# Reviewing a minibinder for a Calocera RNase III domain-containing protein

The starting design is a helical, 65-residue minibinder. Its third helix lies across helices of the target, an RNase III domain-containing protein from Calocera, while its second meets a tyrosine in a target loop. All structures, and all verdicts on whether binding rises, falls or holds, are computed rather than measured.

Target sequence: MSFPSLPALAPARLSQVYGHPDNAGMAQEAFNYMRISVTRWLSRFPGLASNRGQFNAIHSTLASTRQLCVYAELYGMGAKVILPPGANPDGRKSDKVLSQAFKAYAWGIYYDCGGQPALDEWIARFLDYYRQANPYTDWVIAINNFVAASSSTA

Starting binder: SIEEIFGKKNPKLKKLFNYLVTKLKGRSPEERKASYPVLRVNFKRQYGFSDEEADIIIEELKKSV

The two are predicted to dock like this:
């Protein structure tokens, strides 16, 4: 499985989604769409889907600012962020700036690449890759334990 | 200096390092190749290592696996 590429956006859109802090509204709106995508992805794991407490804990972790900035860094988004004139360039490394860029990019996917289905497809491909590549993170271990338990109790 | 890094940031990280070596040895070369970039970002973001420190840790994992 190869690392999923970002769905392509036109250059004008890229300037908007990476334009910090003006991209904040895009990020706020798209975060709602992303939470739907994460819910749908987690619902694919039947043992987990029936365990509301664990489902909600993992969902909150996957959508957290810290986790979203991990995703943004894997895509190299820090180098693409456009800061206001005179801003400290180290701002591109902050959790807030990176997570906002990731969410704003999702906004671009939603409006330019086919709405919720396009966002769902990319998020699922990315989360599948992340789960496979990082089996040692607590939330990945938790999902894998539910998958294993479901197989043995079929 | 991997020993300096582990002593400075998190002594429990030696246990994590040994755990990761054991788990990575059980994976194919292709699976390991996919894991290293994700592990590198996690060392930086979850454990607060610098770019240089994360690179040292990843290279030591590759040598030990």
């Amino acid at each position: 499985m190869s690392f999923p590429s970002l769905p392509a956006l036109a250059p004008a859109r890229l300037s908007q989604v990476y334009g910090h802090p003006d991209n904040a509204g895009m990020a706020q709106e798209a975060f709602n769409y992303m939470r739907i995508s994460v819910t749908r992805w987690l619902s694919r794991f039947p043992g987990l889907a029936s365990n509301r407490g664990q489902f909600n804990a993992i969902h909150s972790t996957l959508a957290s600012t810290r986790q979203l900035c991990v995703y943004a860094e894997l895509y190299g988004m820090g180098a693409k962020v456009i800061l206001p004139p005179g801003a400290n360039p180290d701002g591109r490394k902050s959790d807030k700036v990176l997570s906002q860029a990731f969410k704003a990019y999702a906004w671009g996917i939603y409006y330019d690449c086919g709405g919720q289905p396009a966002l769902d497809e990319w998020i699922a491909r990315f989360l599948d890759y992340y789960r496979q590549a990082n089996p040692y993170t607590d939330w990945v271990i938790a999902i894998n334990n539910f998958v294993a338990a479901s197989s043995s109790t079929a | 200096s991997i020993e300096e890094i582990f002593g400075k940031k998190n002594p429990k990280l030696k246990k994590l390092f040994n755990y990761l070596v054991t788990k990575l040895k059980g994976r194919s070369p292709e699976e390991r190749k996919a894991s290293y970039p994700v592990l590198r970002v996690n060392f930086k973001r979850q454990y607060g290592f610098s770019d240089e420190e994360a690179d040292i840790i990843i290279e030591e994992l590759k040598k030990s696996v």

Binder V38 and V41 cover a nonpolar patch around target L74, and binder K44 and R45 pair with target E73. Mutations are always in the binder, and each variant builds on the running best, initially this design.

## Variant 1

Y19→F and R27→Q alter residues touching target Y136 and Q132/P135, respectively. A34→M enlarges a residue grazing target Y129, and S35→Y replaces a hydrogen-bond partner of the target's A133 backbone. Predicted binding is reduced. M34 and Y35 both reach target Q132, but Q27 disengages, and the lost bonds may outweigh the new contacts.

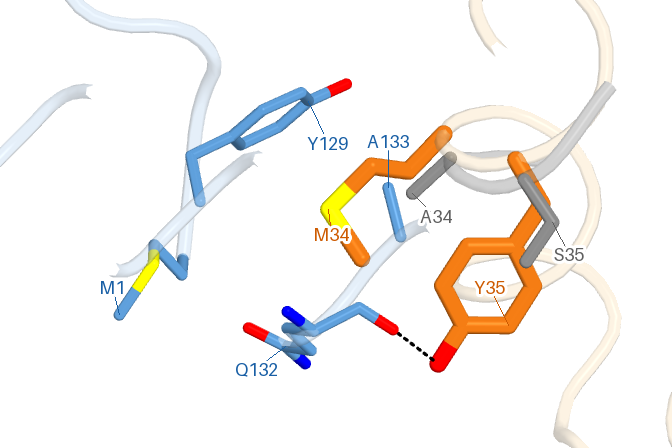
A34→M and S35→Y near target Y129, Q132 and A133, with old side chains gray, new ones orange and target residues blue. Here and below, any dashes link polar atoms that lie close in one sampled model; the description keeps to bonds found in a majority of the models.

## Variant 2

S35→Q, N42→D and K44→L replace polar partners of target A133, Y130 and E73, while V41→W enlarges a residue against target V70, E73 and L74. The variant is predicted to bind far more weakly, and no reliable complex emerges. Crowding by tryptophan or loss of polar pairing could be responsible.

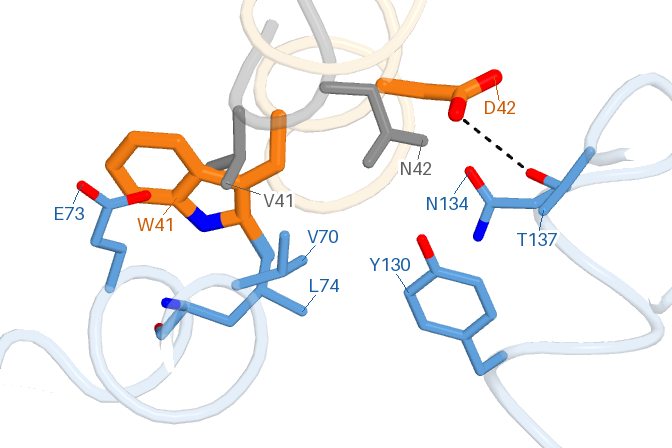
V41→W and N42→D beside target V70, E73, L74 and Y130.

## Variant 3

V41→A trims that same valine. R45→V removes an arginine that lies on target C69 and V70 and forms salt bridges with E73 and D95. The pair outperforms the start in silico and becomes the running best. V45 sits against target R66, C69, V70 and E73, while A41 still touches E73 and L74. Compact nonpolar side chains may fit this surface better, though neither mutation is tested alone.

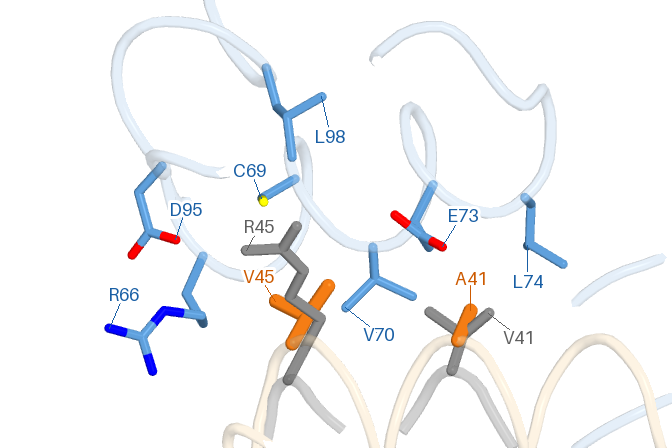
R45→V and V41→A among target R66, C69, V70, E73 and L74.

## Variant 4

K23→T and K44→N change partners of target Y136 and E73. V38→A shrinks a residue on target L74, Y130 and N134, and V45→E puts a charge at the C69/V70 contact. Predicted binding is sharply reduced, leaving the binder's placement uncertain. Lost packing and an acid near target E73 are plausible causes.

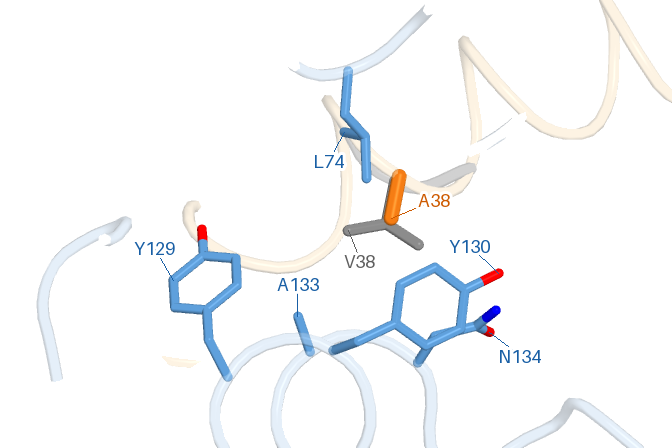
V38→A, laid onto the earlier design's pose, near target L74, Y130 and N134.

## Variant 5

L20→I and L24→F alter residues beside target Y136, while P37→Q and R40→E replace ones grazing target L74 and E73. This variant underperforms in silico. Q37 hydrogen-bonds to target Y129, but binder K23 and K44 lose packing. Placing E40 near the acidic target E73 may also be costly.

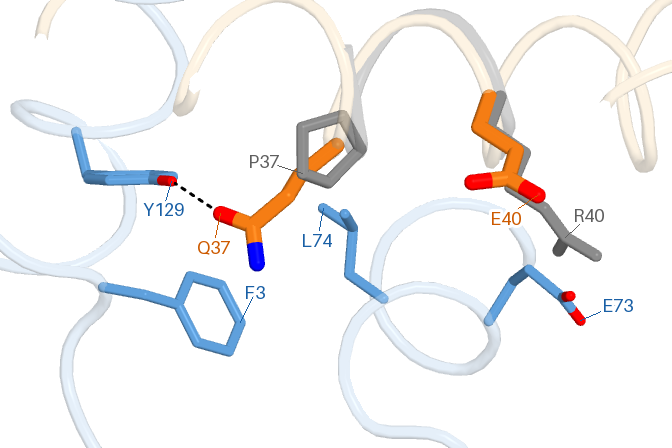
P37→Q and R40→E near target E73, L74 and Y129.

## Variant 6

L24→E changes a marginal contact with target Y136, A34→M and S35→T change partners of target Y129 and A133, and V45→L lengthens the residue on target C69 and V70. Predicted binding is greatly reduced, with no dependable docking. Leucine may be too large for the valine's site, but the other mutations could matter as much.

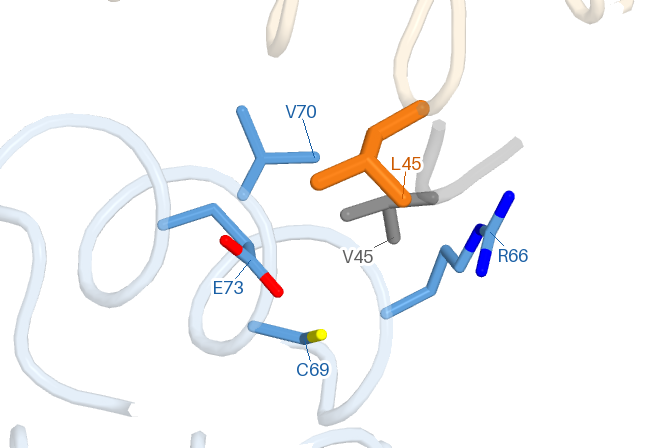
V45→L beside target R66, C69, V70 and E73.

## Variant 7

Y19→F and L24→A affect light contacts with target Y136. N42→K replaces the hydrogen-bond partner of target Y130, and Q46→L a residue on target R66 and V70. The design underperforms badly in silico and cannot be placed with confidence. As in variant 2, losing the N42 amide is a possible cause.

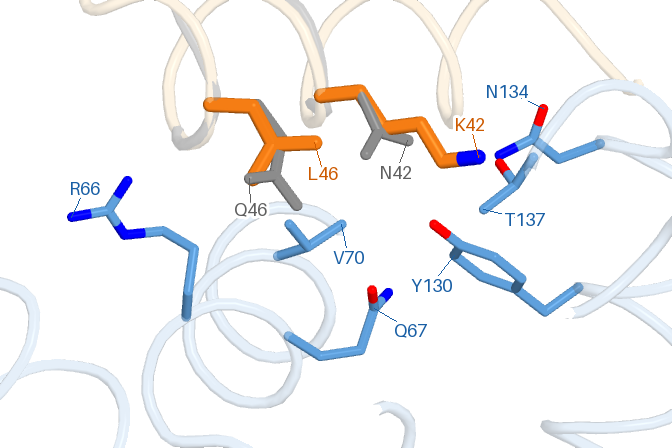
N42→K and Q46→L, overlaid on the earlier design's pose, with target R66, V70 and Y130.

## Variant 8

P37→F replaces a proline that just reaches target L74. K23→E and Q46→E alter partners of target Y136 and R66/V70, and K8→N lies outside the interface. The variant is predicted to bind more tightly, and all four mutations carry forward. F37 nestles against target F3, L74 and Y129, plausibly filling a hydrophobic site that proline leaves open. E46 stays on target R66, where its charge may help, while E23 loses contact.

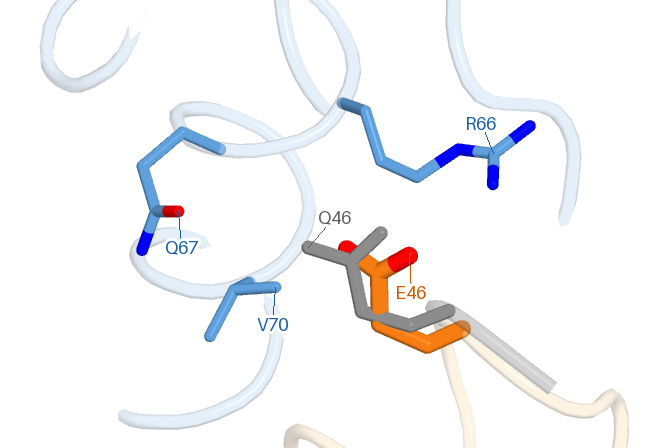
Q46→E near target R66, Q67 and V70.

## Variant 9

V38→S and V45→A shrink the valines on the target's L74/Y130 and C69/V70 patches. E31→R changes a residue skimming target Q132, and E30→Q one without a steady partner. Predicted binding is much reduced, and no trustworthy arrangement is found. Stripping nonpolar surface from both valine sites is the likeliest explanation.

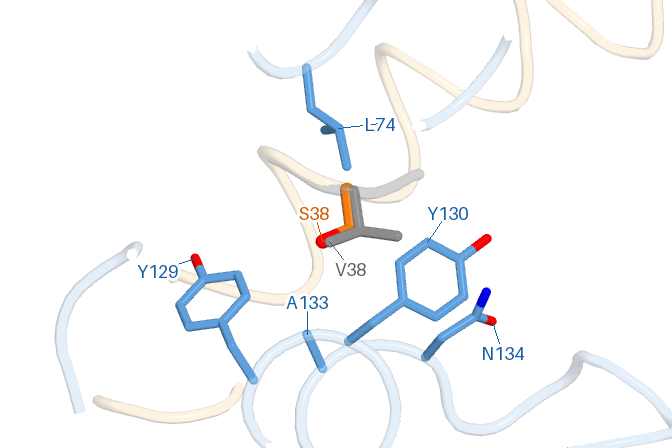
V38→S, superimposed on the earlier design's pose, with target L74, Y130, A133 and N134.

## Variant 10

F37→P removes the ring on target F3, L74 and Y129. A34→I and L39→I alter contacts with target Y129 and Y136, and I5→V is off the interface. This combination is predicted to bind far more weakly. I34 adds contacts with target Q132 and A133, but P37 hardly reaches L74, which is consistent with an important role for the ring.

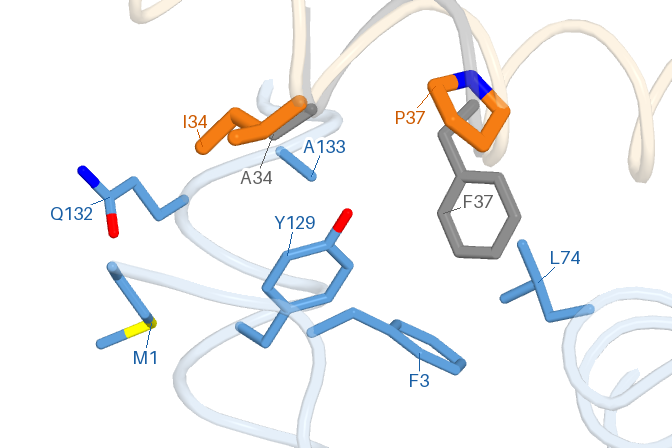
A34→I and F37→P near target F3, L74, Y129 and Q132.

## Variant 11

S35→T modifies the partner of the target's A133 backbone, F37→Y and V38→I enlarge residues on target L74, and R40→E reverses a charge near target E73. The result underperforms by a wide margin in silico. T35 keeps its hydrogen bond, while Y37 bonds to the target's L74 backbone but leaves Y129, which I38 now touches. This patch may tolerate little added bulk or polarity.

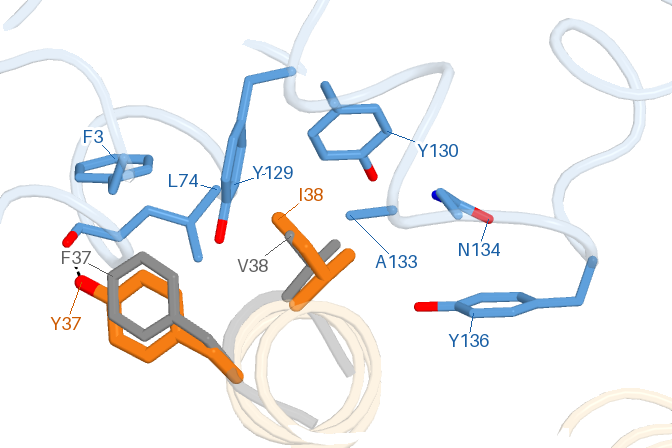
V38→I and F37→Y among target F3, L74, Y129 and Y130.

## Variant 12

E46→L replaces the acid on target R66, and E60→G changes a residue away from the interface. Predicted binding is essentially unchanged, so the running best stays. L46 touches target R66 and V70, while binder V38 slips off L74. A negative charge at position 46 appears dispensable.

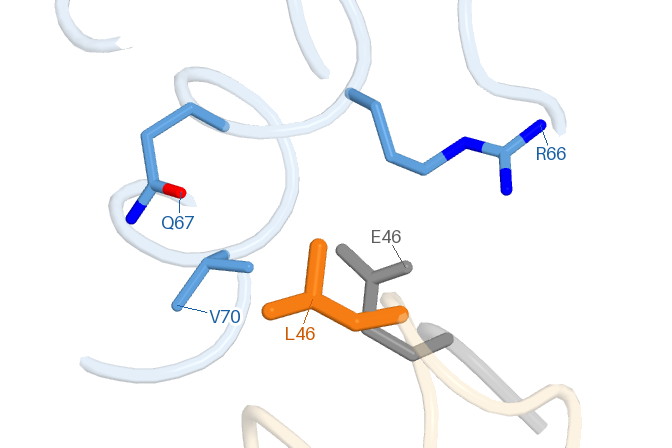
E46→L beside target R66, Q67 and V70.

## Variant 13

L20→K and L39→A remove two leucines from target Y136, while A34→T and E46→R change partners of target Y129 and R66. The variant is predicted to bind more weakly. R46 gains a hydrogen bond to target Q67, but binder positions 19, 20 and 39 all leave Y136. A new contact from binder E23 probably cannot replace that nonpolar cover.

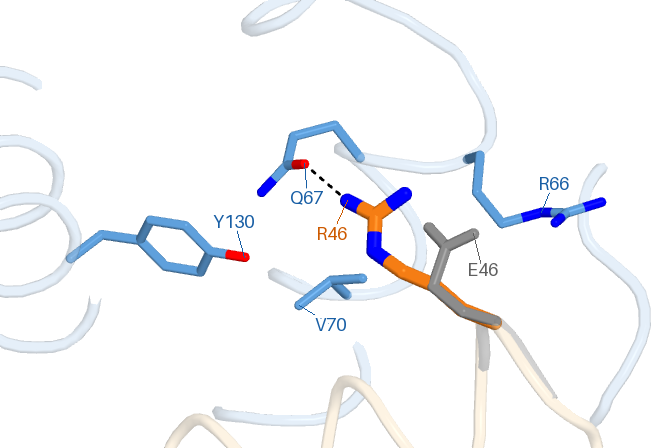
E46→R near target R66, Q67 and V70.

## Variant 14

E46→D shortens the acid on target R66, and I5→V, N10→S and F49→L change residues lacking stable target contacts. Predicted binding is improved, making this the running best. D46 only brushes the target. Binder E23 and L24 take over from L39 on target Y136, and N42 adds a hydrogen bond to target N134. A subtle reseating may help, but the contacts single out no mutation.

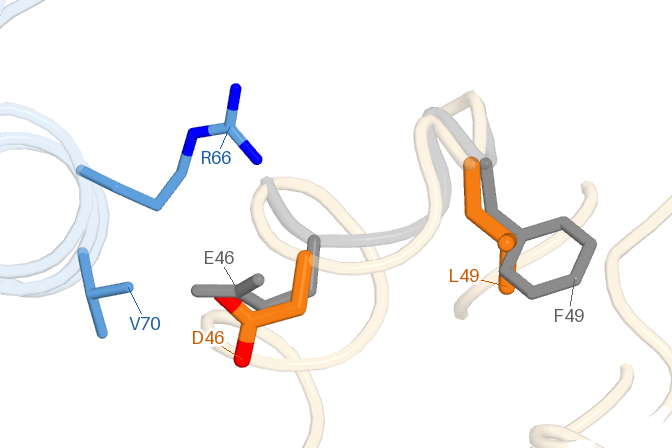
E46→D and F49→L with target R66 and V70.

## Variant 15

L20→K and E23→L alter residues on target Y136, A34→D one on target Y129, and F37→Y the ring on target F3, L74 and Y129. Predicted binding is strongly reduced. D34 and Y37 make new hydrogen bonds, yet binder Y19 and V38 lose packing and K20 scarcely meets Y136. Polar groups again seem a poor trade for nonpolar fit.

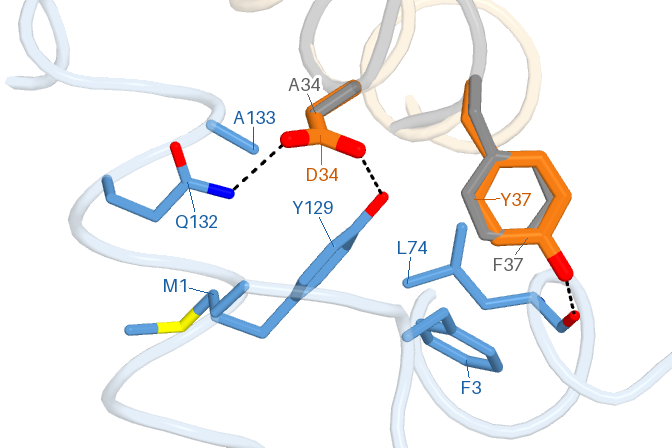
F37→Y and A34→D near target F3, L74, Y129 and Q132.

## Variant 16

A34→I enlarges the residue on target Y129, and D46→L one grazing target R66 and V70. E31→Q and K33→E change residues with no lasting target partner. The variant underperforms severely in silico. I34 and L46 add packing, but binder R27 loses its bond to target A133 and V38 leaves target L74. Bulk at position 34 may shift the helix.

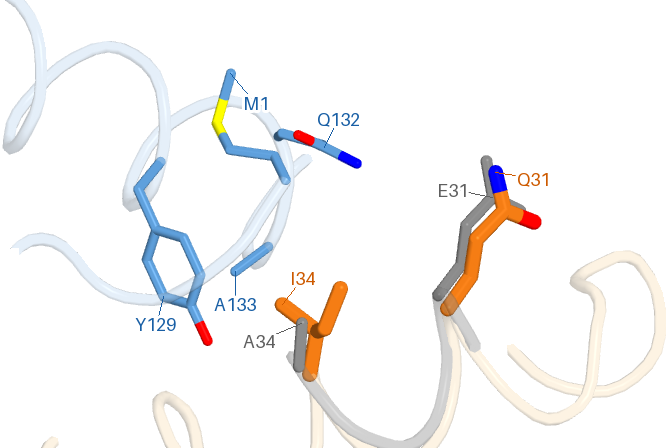
A34→I and E31→Q beside target Y129, Q132 and A133.

## Variant 17

V38→N makes the central contact with target L74 and Y130 polar. E23→D, A34→R and D46→F alter residues beside target Y136, Y129 and R66, respectively. The design is predicted to bind more weakly. N38 hydrogen-bonds to target Y129 and N134 but gives up Y130 and A133, and binder positions 19, 23 and 24 leave Y136. The lost packing probably outweighs the gains.

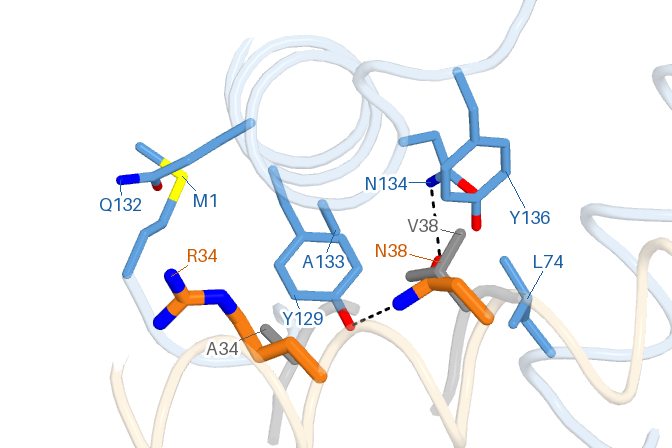
V38→N and A34→R among target L74, Y129, A133 and N134.

## The final design and what the target favors

The best design overall is variant 14, which is predicted to bind far more tightly than the start and has a confidently modelled interface. It carries I5→V, K8→N, N10→S, K23→E, P37→F, V41→A, R45→V, Q46→D and F49→L.

Final binder: SIEEVFGNKSPKLKKLFNYLVTELKGRSPEERKASYFVLRANFKVDYGLSDEEADIIIEELKKSV

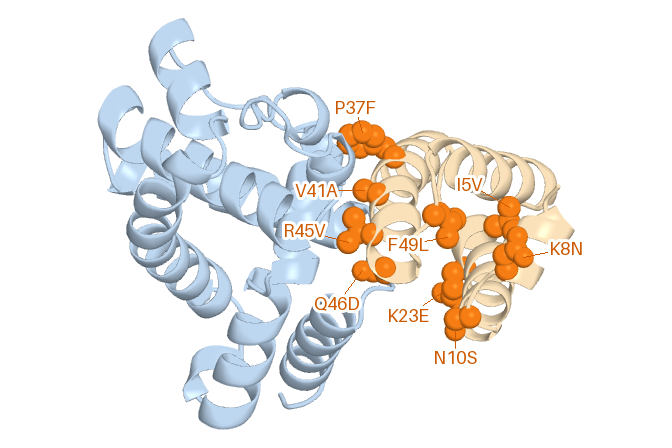
The final complex, with the target pale blue, the binder pale orange and side chains that differ from the start as orange spheres.

The predictions favor a closely fitted nonpolar face on the binder's third helix: phenylalanine at 37 against target F3, L74 and Y129, valine at 38 against L74 and Y130, alanine at 34 and 41, and valine at 45 against C69 and V70. Around it, the best designs keep binder R27 and S35 for backbone hydrogen bonds, N42 for target Y130 and K44 for target E73. Binder Y19, L20 and L24 cover target Y136, while binder position 46 is more permissive.

The predictions disfavor variants that enlarge binder A34, put tyrosine at 37 or lysine at 20, or replace S35, V38, N42 or V45. Because mutations always come in groups, these preferences are inferences. Across the series, extra hydrogen bonds repeatedly fail to improve predicted binding when existing packing is lost.